# Mutating a minibinder against a biotin carboxyl carrier protein

The target was the biotin carboxyl carrier protein subunit of acetyl-CoA carboxylase from a Bacteroidota bacterium.

Target sequence: MADFIVKTGDNLTFEINNSEVENLDIIQNEDGSYNLIYENKSYHLDIINSEINDKTYTVSVNGKAIDLNIKDSLDQMLDKMGFSNNKKHSSGEIKSPMPGMVLHIDVEEGQEIEKGDTLLVLEAMKMENLIKAHANGVIKSVKVKEGEAVSKNQVLLVMG

Starting binder sequence: DDEYREARRREVEEALEEARRRLSPEEYRAAEREFWSVFDEIIKLGGKILLYVALVAADMVAQ

Predicted structure:
């Protein structure tokens, strides 16, 4: 069993073992970036973004940004036993698909949600549009109010 | 980091609540030990995983 399963971009997946990591020569710089020596080469790394609950990260390596999804041993155990609810966490931000006005909010902070549940109703193009959950989860916060006008891609609520 | 540790602890606790419903008591006890053992390993490695993974990913793309 691999200790970590890593995905980068749409097409690259690879596995990492704990032993590959334990002996790394890493120095953290005063500005928070890192220098790492590996196989007689020096690398400069900077963590640009870290979403711990979604297991997604963006790291600059010698100036090139790399987007990562890292599954650790715990995530693999959850998947193996059929307990996986990564869908709960991977659908954190719920964004508006179009400009419109919030007619009604059907959920509250802390409410447990199942895939397919209606979260809120938008009025767009004189039609009601139901915004539904794409995954199971819990409502972390609601970012909008009833009657509020919203833009395309505006965050409406956050699930955890 | 305390925030990371808390987030991972919550994940373990939720998994164990589900496991209690699905598993026999003997199976549950084994799972509980394994989940917490894996939790401890992950917390110990910390940020080194992210940095190494980024390095390997960058090397693969550069080729």
């Amino acid at each position: 069993m691999a200790d970590f399963i890593v995905k980068t971009g749409d097409n690259l997946t690879f596995e990492i073992n704990n032993s590959e990591v334990e002996n790394l020569d890493i120095i953290q710089n005063e500005d928070g970036s890192y220098n790492l020596i590996y196989e007689n080469k020096s690398y400069h790394l900077d963590i640009i973004n870290s979403e711990i609950n979604d297991k997604t990260y963006t790291v600059s390596v010698n100036g090139k940004a790399i987007d990562l999804n890292i599954k650790d041993s715990l995530d693999q155990m959850l998947d193996k036993m059929g307990f996986s609810n990564n869908k709960k966490h991977s659908s954190g931000e719920i964004k508006s698909p179009m400009p419109g006005m919030v007619l009604h909010i059907d959920v509250e902070e802390g409410q447990e949600i199942e895939k397919g549940d209606t979260l809120l109703v938008l009025e767009a193009m004189k039609m009601e549009n139901l915004i539904k959950a794409h995954a199971n989860g819990v409502i972390k916060s609601v970012k909008v109010k009833e009657g509020e006008a919203v833009s395309k891609n505006q965050v409406l609520l956050v699930m955890g | 980091d305390d925030e990371y540790r808390e987030a991972r602890r919550r994940e373990v606790e939720e998994a164990l609540e589900e496991a209690r419903r699905r598993l026999s008591p003997e199976e549950y006890r084994a799972a509980e030990r394994e989940f917490w053992s894996v939790f401890d390993e992950i917390i110990k490695l910390g940020g080194k995983i992210l940095l190494y993974v980024a390095l390997v990913a960058a090397d693969m793309v550069a080729q």

All structures and binding outcomes here were computed by a model, and none was measured experimentally.

## E18→Q/L23→N/E34→P/A54→D

The mutant E18→Q/L23→N/E34→P/A54→D was predicted to bind worse than the starting design, which remained the parent sequence. Binder E18 and L23 had touched target F83, E34 target M77, and A54 target V59. The mutant could not be placed reliably. A helix-breaking proline or a charge beside valine could have been responsible.

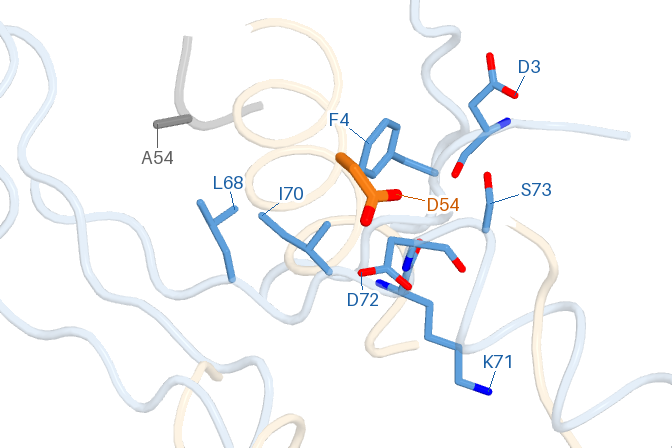
A54→D overlaid on the parent's pose near target F4, L68 and I70, with the old side chain gray, the new orange and target residues blue. In every panel, a dashed line is a polar contact in that particular model; a bond that most other predictions lack is treated as absent in the text.

## A19→L/F35→Y

A19→L/F35→Y was predicted to be neutral and was not kept. Binder L19 reached target M81 as well as F83, whereas Y35 held target M77 but lost L74, L78 and M81. Extra hydrophobic contact at one position may have offset the loss at the other.

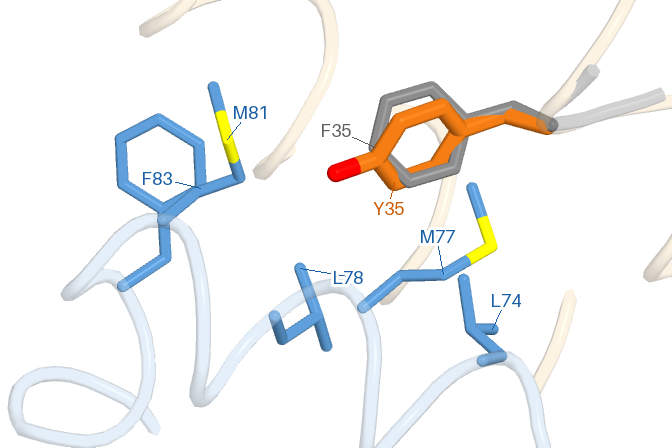
F35→Y beside target L74, M77, L78 and M81.

## R8→E/K48→A/I49→V/A58→L

Predicted affinity was lower for R8→E/K48→A/I49→V/A58→L, which gave no dependable complex. Binder R8 had formed salt bridges with target D72 and D75, which would probably repel glutamate. However, the mutations also shortened side chains against target V21 and enlarged one against target V61 and I66, leaving the cause open.

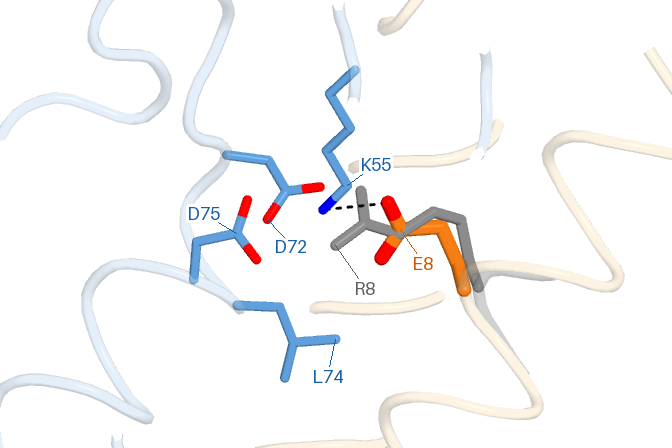
R8→E near target K55, D72 and D75.

## A15→V/K48→Y

By the model, A15→V/K48→Y was less likely to bind. Binder A15 had rested against target L78, and K48 against target V21 and I26. Bulkier replacements may have crowded these sites, but the mutant's placement was too uncertain to tell.

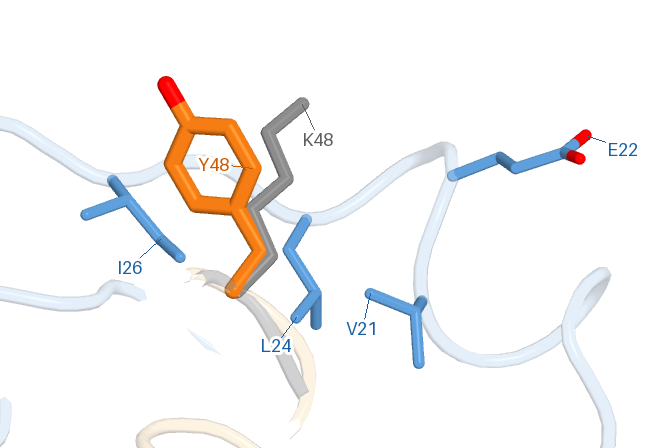
K48→Y near target V21, L24 and I26.

## Y4→G/R8→Q

Y4→G/R8→Q was predicted to be deleterious, and no clear binding arrangement emerged. Glycine removed the ring that had met target I52 and may have loosened the binder's first helix. Glutamine lacked the charge that had paired with target D72 and D75.

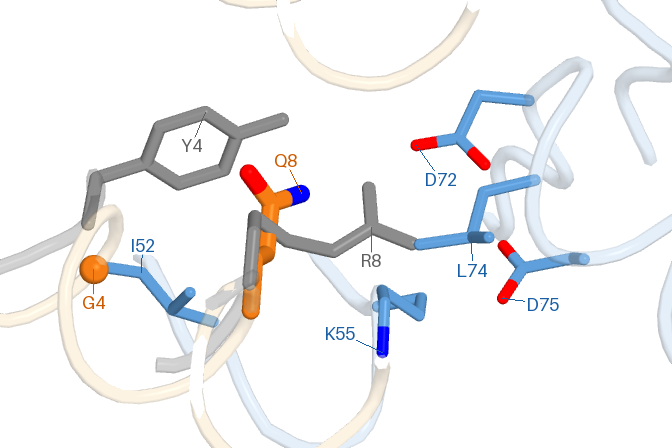
Y4→G/R8→Q overlaid on the parent's pose near target I52, D72 and D75.

## V53→F/V61→E

With V53→F/V61→E, the modelled interface deteriorated. Binder V53, in the third helix, had nestled among target V6, F14, I16, L68 and I70, while binder V61 only grazed the target. Phenylalanine may have overfilled that hydrophobic pocket, though there was no trustworthy structure to confirm it.

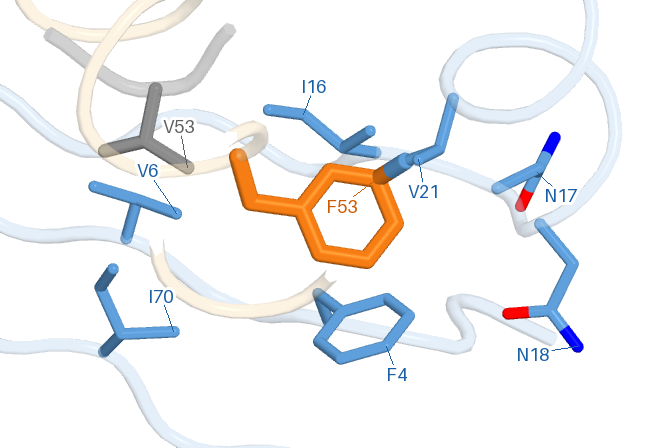
V53→F among target F4, V6, I16 and I70.

## L50→M/L55→Y

L50→M/L55→Y left predicted affinity about the same, so the starting design stayed the parent sequence. The binder shifted: M50 exchanged target V59 for Y34, and Y55 left target Y43 while reaching I16, E20 and L24. Binder L45 lost target F4 and N18, suggesting an even trade overall.

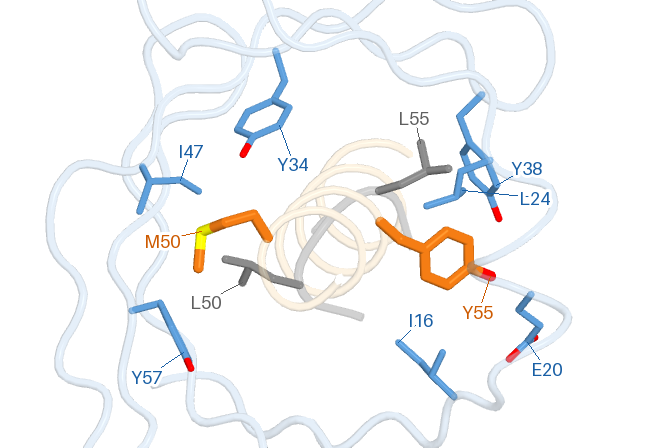
L50→M/L55→Y near target Y34, Y38 and I47, with the old binder overlaid on the new pose.

## L50→Y

The single mutation L50→Y was predicted to bind better, and this mutant became the parent sequence. Leucine had touched target I47, Y57 and V59. In a shifted pose, tyrosine lay against target F4, I70 and D72 and hydrogen-bonded to D72. A ring tipped with a hydroxyl plausibly suited this border between hydrophobic and charged surface, offering a bond that neither leucine nor methionine could.

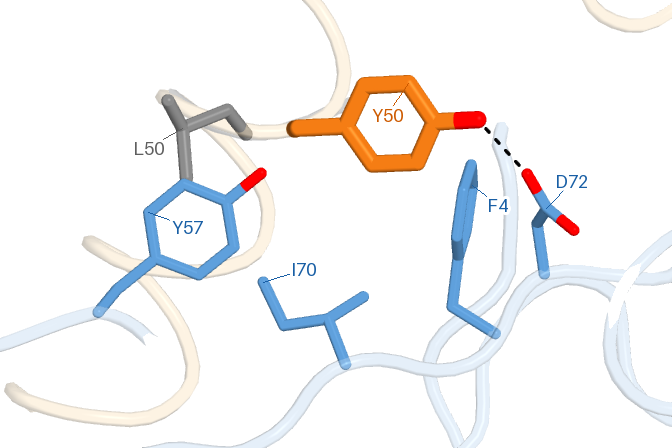
L50→Y near target F4, I70 and D72, with the old binder overlaid on the new pose.

## F35→Q/Q63→A

Against the new parent sequence, F35→Q/Q63→A had lower predicted affinity. Binder Q35 kept target M77 and M81 but lost L78, and A63 gave up faint contact with target Y38 and Y43. A polar amide probably matched the target helix's hydrophobic face less well than phenylalanine, although neither mutation was tested alone.

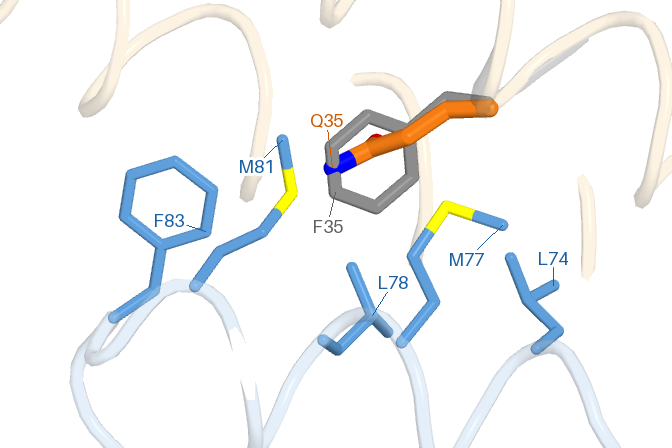
F35→Q facing target M77, L78 and M81.

## Y4→I/R8→H

Y4→I/R8→H made little difference to predicted binding and was dropped. Binder I4 still touched target I52, while H8 lost the salt bridges to target D72 and D75. Those bridges thus appeared dispensable here, perhaps because new contacts, including binder A15 with target L78, compensated.

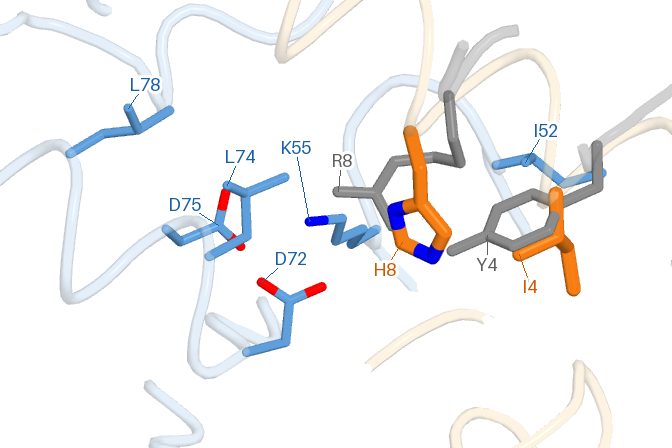
Y4→I/R8→H beside target I52, D72 and D75.

## V61→R

The V61→R mutant was predicted to bind far worse and could not be positioned with confidence. Binder V61 had sat against target T8, F14 and I66. In this parent sequence, that largely hydrophobic patch apparently could not accommodate a long, charged side chain.

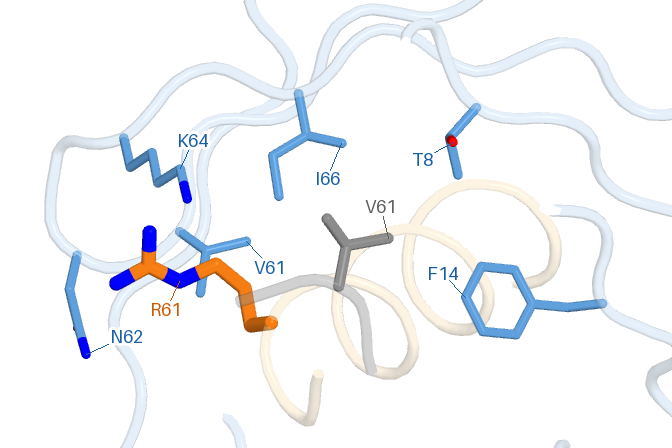
Binder V61→R overlaid on the parent's pose near target T8, F14 and I66.

## L51→A

L51→A was deleterious in the prediction. Binder L51 had pressed against target Y34 and I47, whereas alanine only brushed target I26 and L45. The binder moved, and its Y50 lost packing against target F4 and D72, suggesting that leucine's bulk had helped seat the third helix.

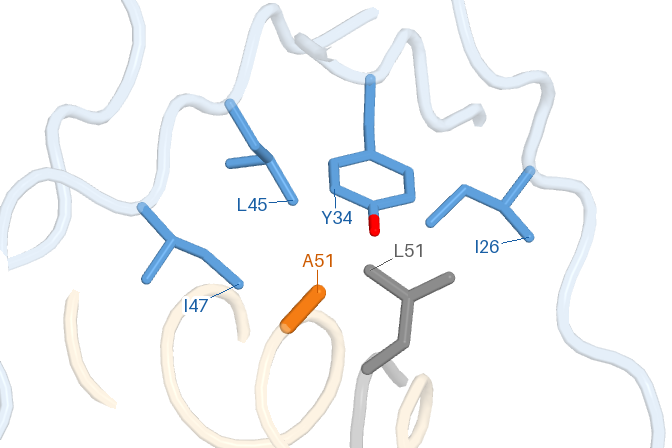
L51→A among target I26, Y34, L45 and I47.

## A19→L/V56→A

The modelled interface improved with A19→L/V56→A, and both mutations were carried forward. Binder L19 reached target F83, where alanine had made no stable contact, and binder F35 regained target L74. The smaller A56 kept target L24 but released I16. Since A19→L had earlier belonged to a neutral pair, the gain could not be assigned to it alone.

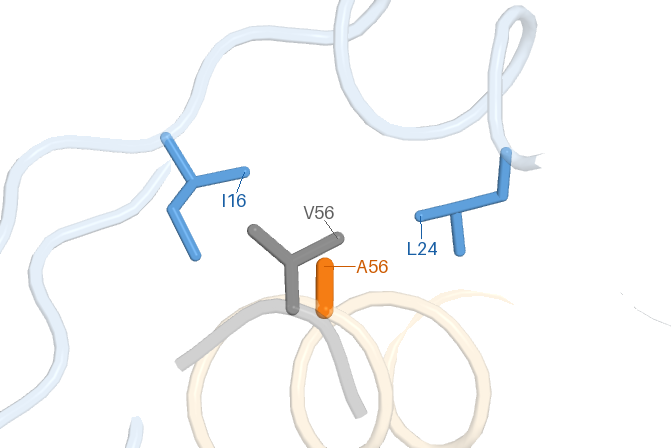
V56→A beside target I16 and L24.

## E34→R

E34→R was predicted to be neutral and was not adopted. Both side chains leaned on target M77 from the binder's second helix, presumably through their hydrocarbon portions, which would explain why reversing the charge mattered little.

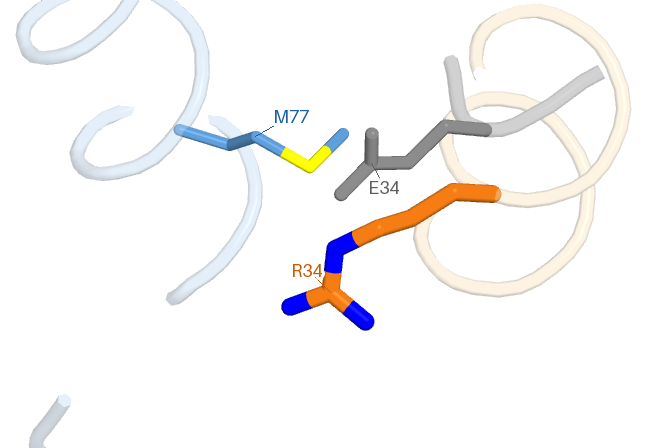
E34→R next to target M77.

## E18→D/R22→K

E18→D/R22→K made binding less likely, by the model. Binder E18 had touched target F83, and R22 had hydrogen-bonded to the backbone of target M81. Both replacements preserved charge, yet neither held a lasting contact, so side-chain reach and shape seemed to matter here.

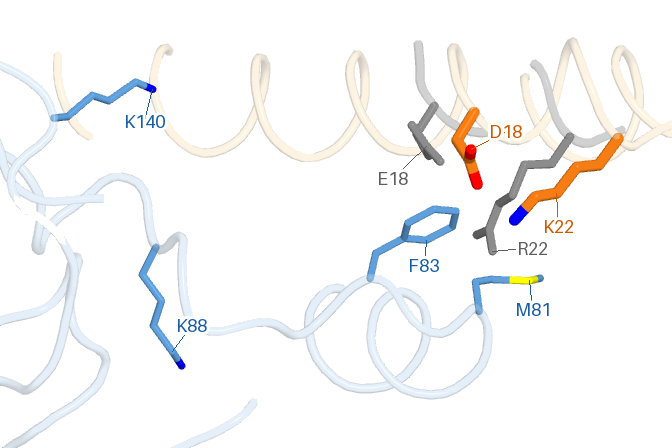
E18→D/R22→K near target M81 and F83.

## V61→R/A62→Y

Predicted affinity was higher for V61→R/A62→Y, which became the parent sequence. Binder R61 kept target F14 and I66, traded T8 for L12, and formed a salt bridge with D10. Binder A62 had touched only target V61; tyrosine added target K64 and I66 and a hydrogen bond to the A65 backbone. V61→R alone had been strongly deleterious in the model, so tyrosine may have steadied the helix end enough to accommodate arginine. The intervening A19→L/V56→A could also have helped.

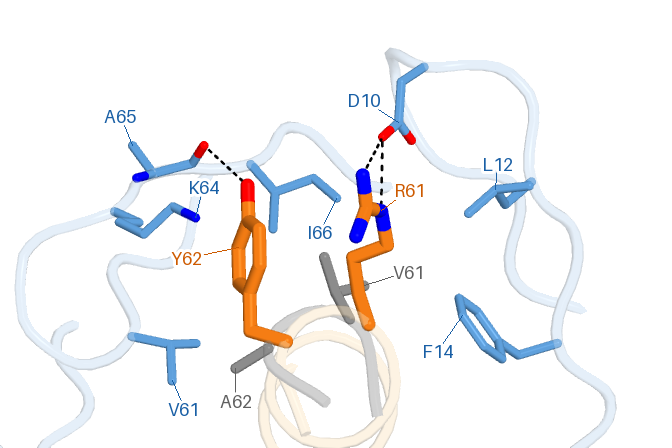
Binder V61→R/A62→Y against target D10, F14, K64, A65 and I66.

## A57→V/Y62→M

A57→V/Y62→M had far lower predicted affinity. Binder M62 retained none of tyrosine's contacts, and position 57 switched from target V6 to I16. This fitted an anchoring role for Y62, though the branched valine might also have disturbed the helix or its fit.

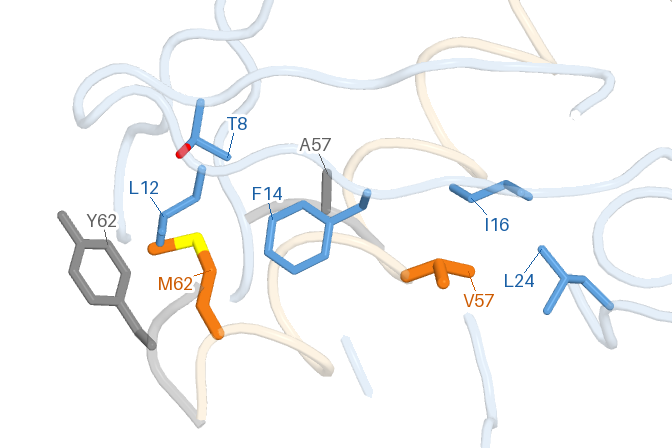
A57→V/Y62→M near target F14 and I16, with the old binder overlaid on the new pose.

## A7→H/V38→A/I49→G/D59→I

A7→H/V38→A/I49→G/D59→I was predicted to be beneficial and was kept. Binder D59 had touched target L36 and Y43; isoleucine added Y38 and L45. Binder position 7 still made no stable contact, A38 retained only target L74, and G49 lost target F4 and V21. Replacing a charge on a hydrophobic patch was a plausible source of the gain, but no mutant isolated it.

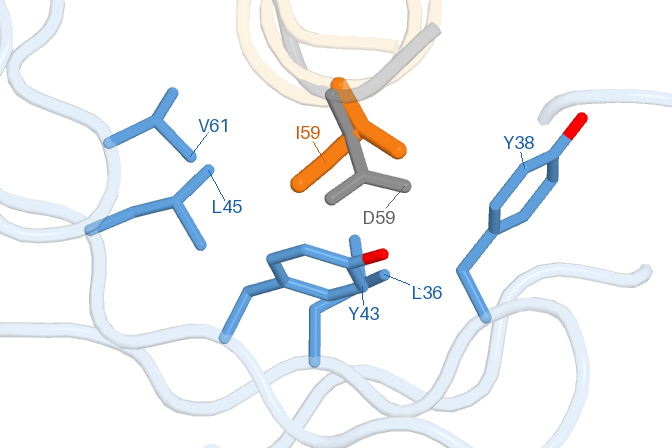
D59→I among target L36, Y38, Y43 and L45.

## The final design and what the target wants

The last mutant was the best overall and was predicted to bind far better than the start, with a confidently modelled interface. It carried A7→H/A19→L/V38→A/I49→G/L50→Y/V56→A/D59→I/V61→R/A62→Y.

Final binder sequence: DDEYREHRRREVEEALEELRRRLSPEEYRAAEREFWSAFDEIIKLGGKGYLYVALAAAIMRYQ

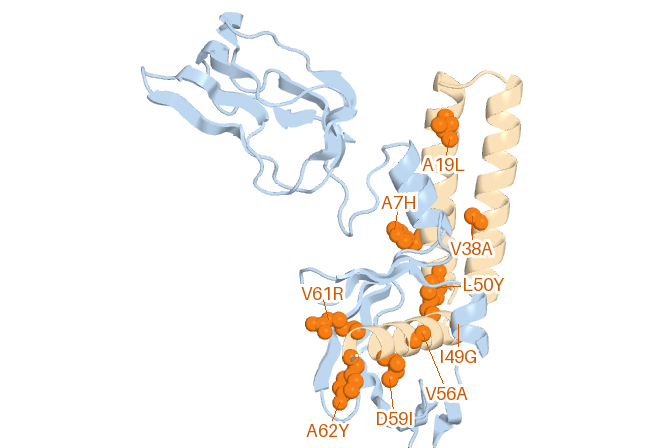
The final complex, with the target pale blue, the binder pale orange and mutated side chains as orange spheres.

The predictions favored a largely hydrophobic third helix laid across the target's strands. Single mutations supported tyrosine at binder position 50, bonding to target D72, and leucine at 51. The best design also used aliphatic side chains at 53, 55 and 59, small ones at 54, 57 and 58, and tyrosine at 62. Arginine at 61 was favored only alongside that tyrosine and A56.

On the other helices, the predictions favored hydrophobic binder F35 and L19 against the target stretch from L74 to F83, with long side chains at 18 and 22. Binder R8 paired with target D72 and D75 but appeared replaceable, and position 34 tolerated either charge.

The model disfavored trimming binder L51 to alanine. With less certainty, because the mutations came in groups, it argued against acids at 8 or 54, a large ring at 53, glutamine at 35, proline at 34 and the loss of Y62.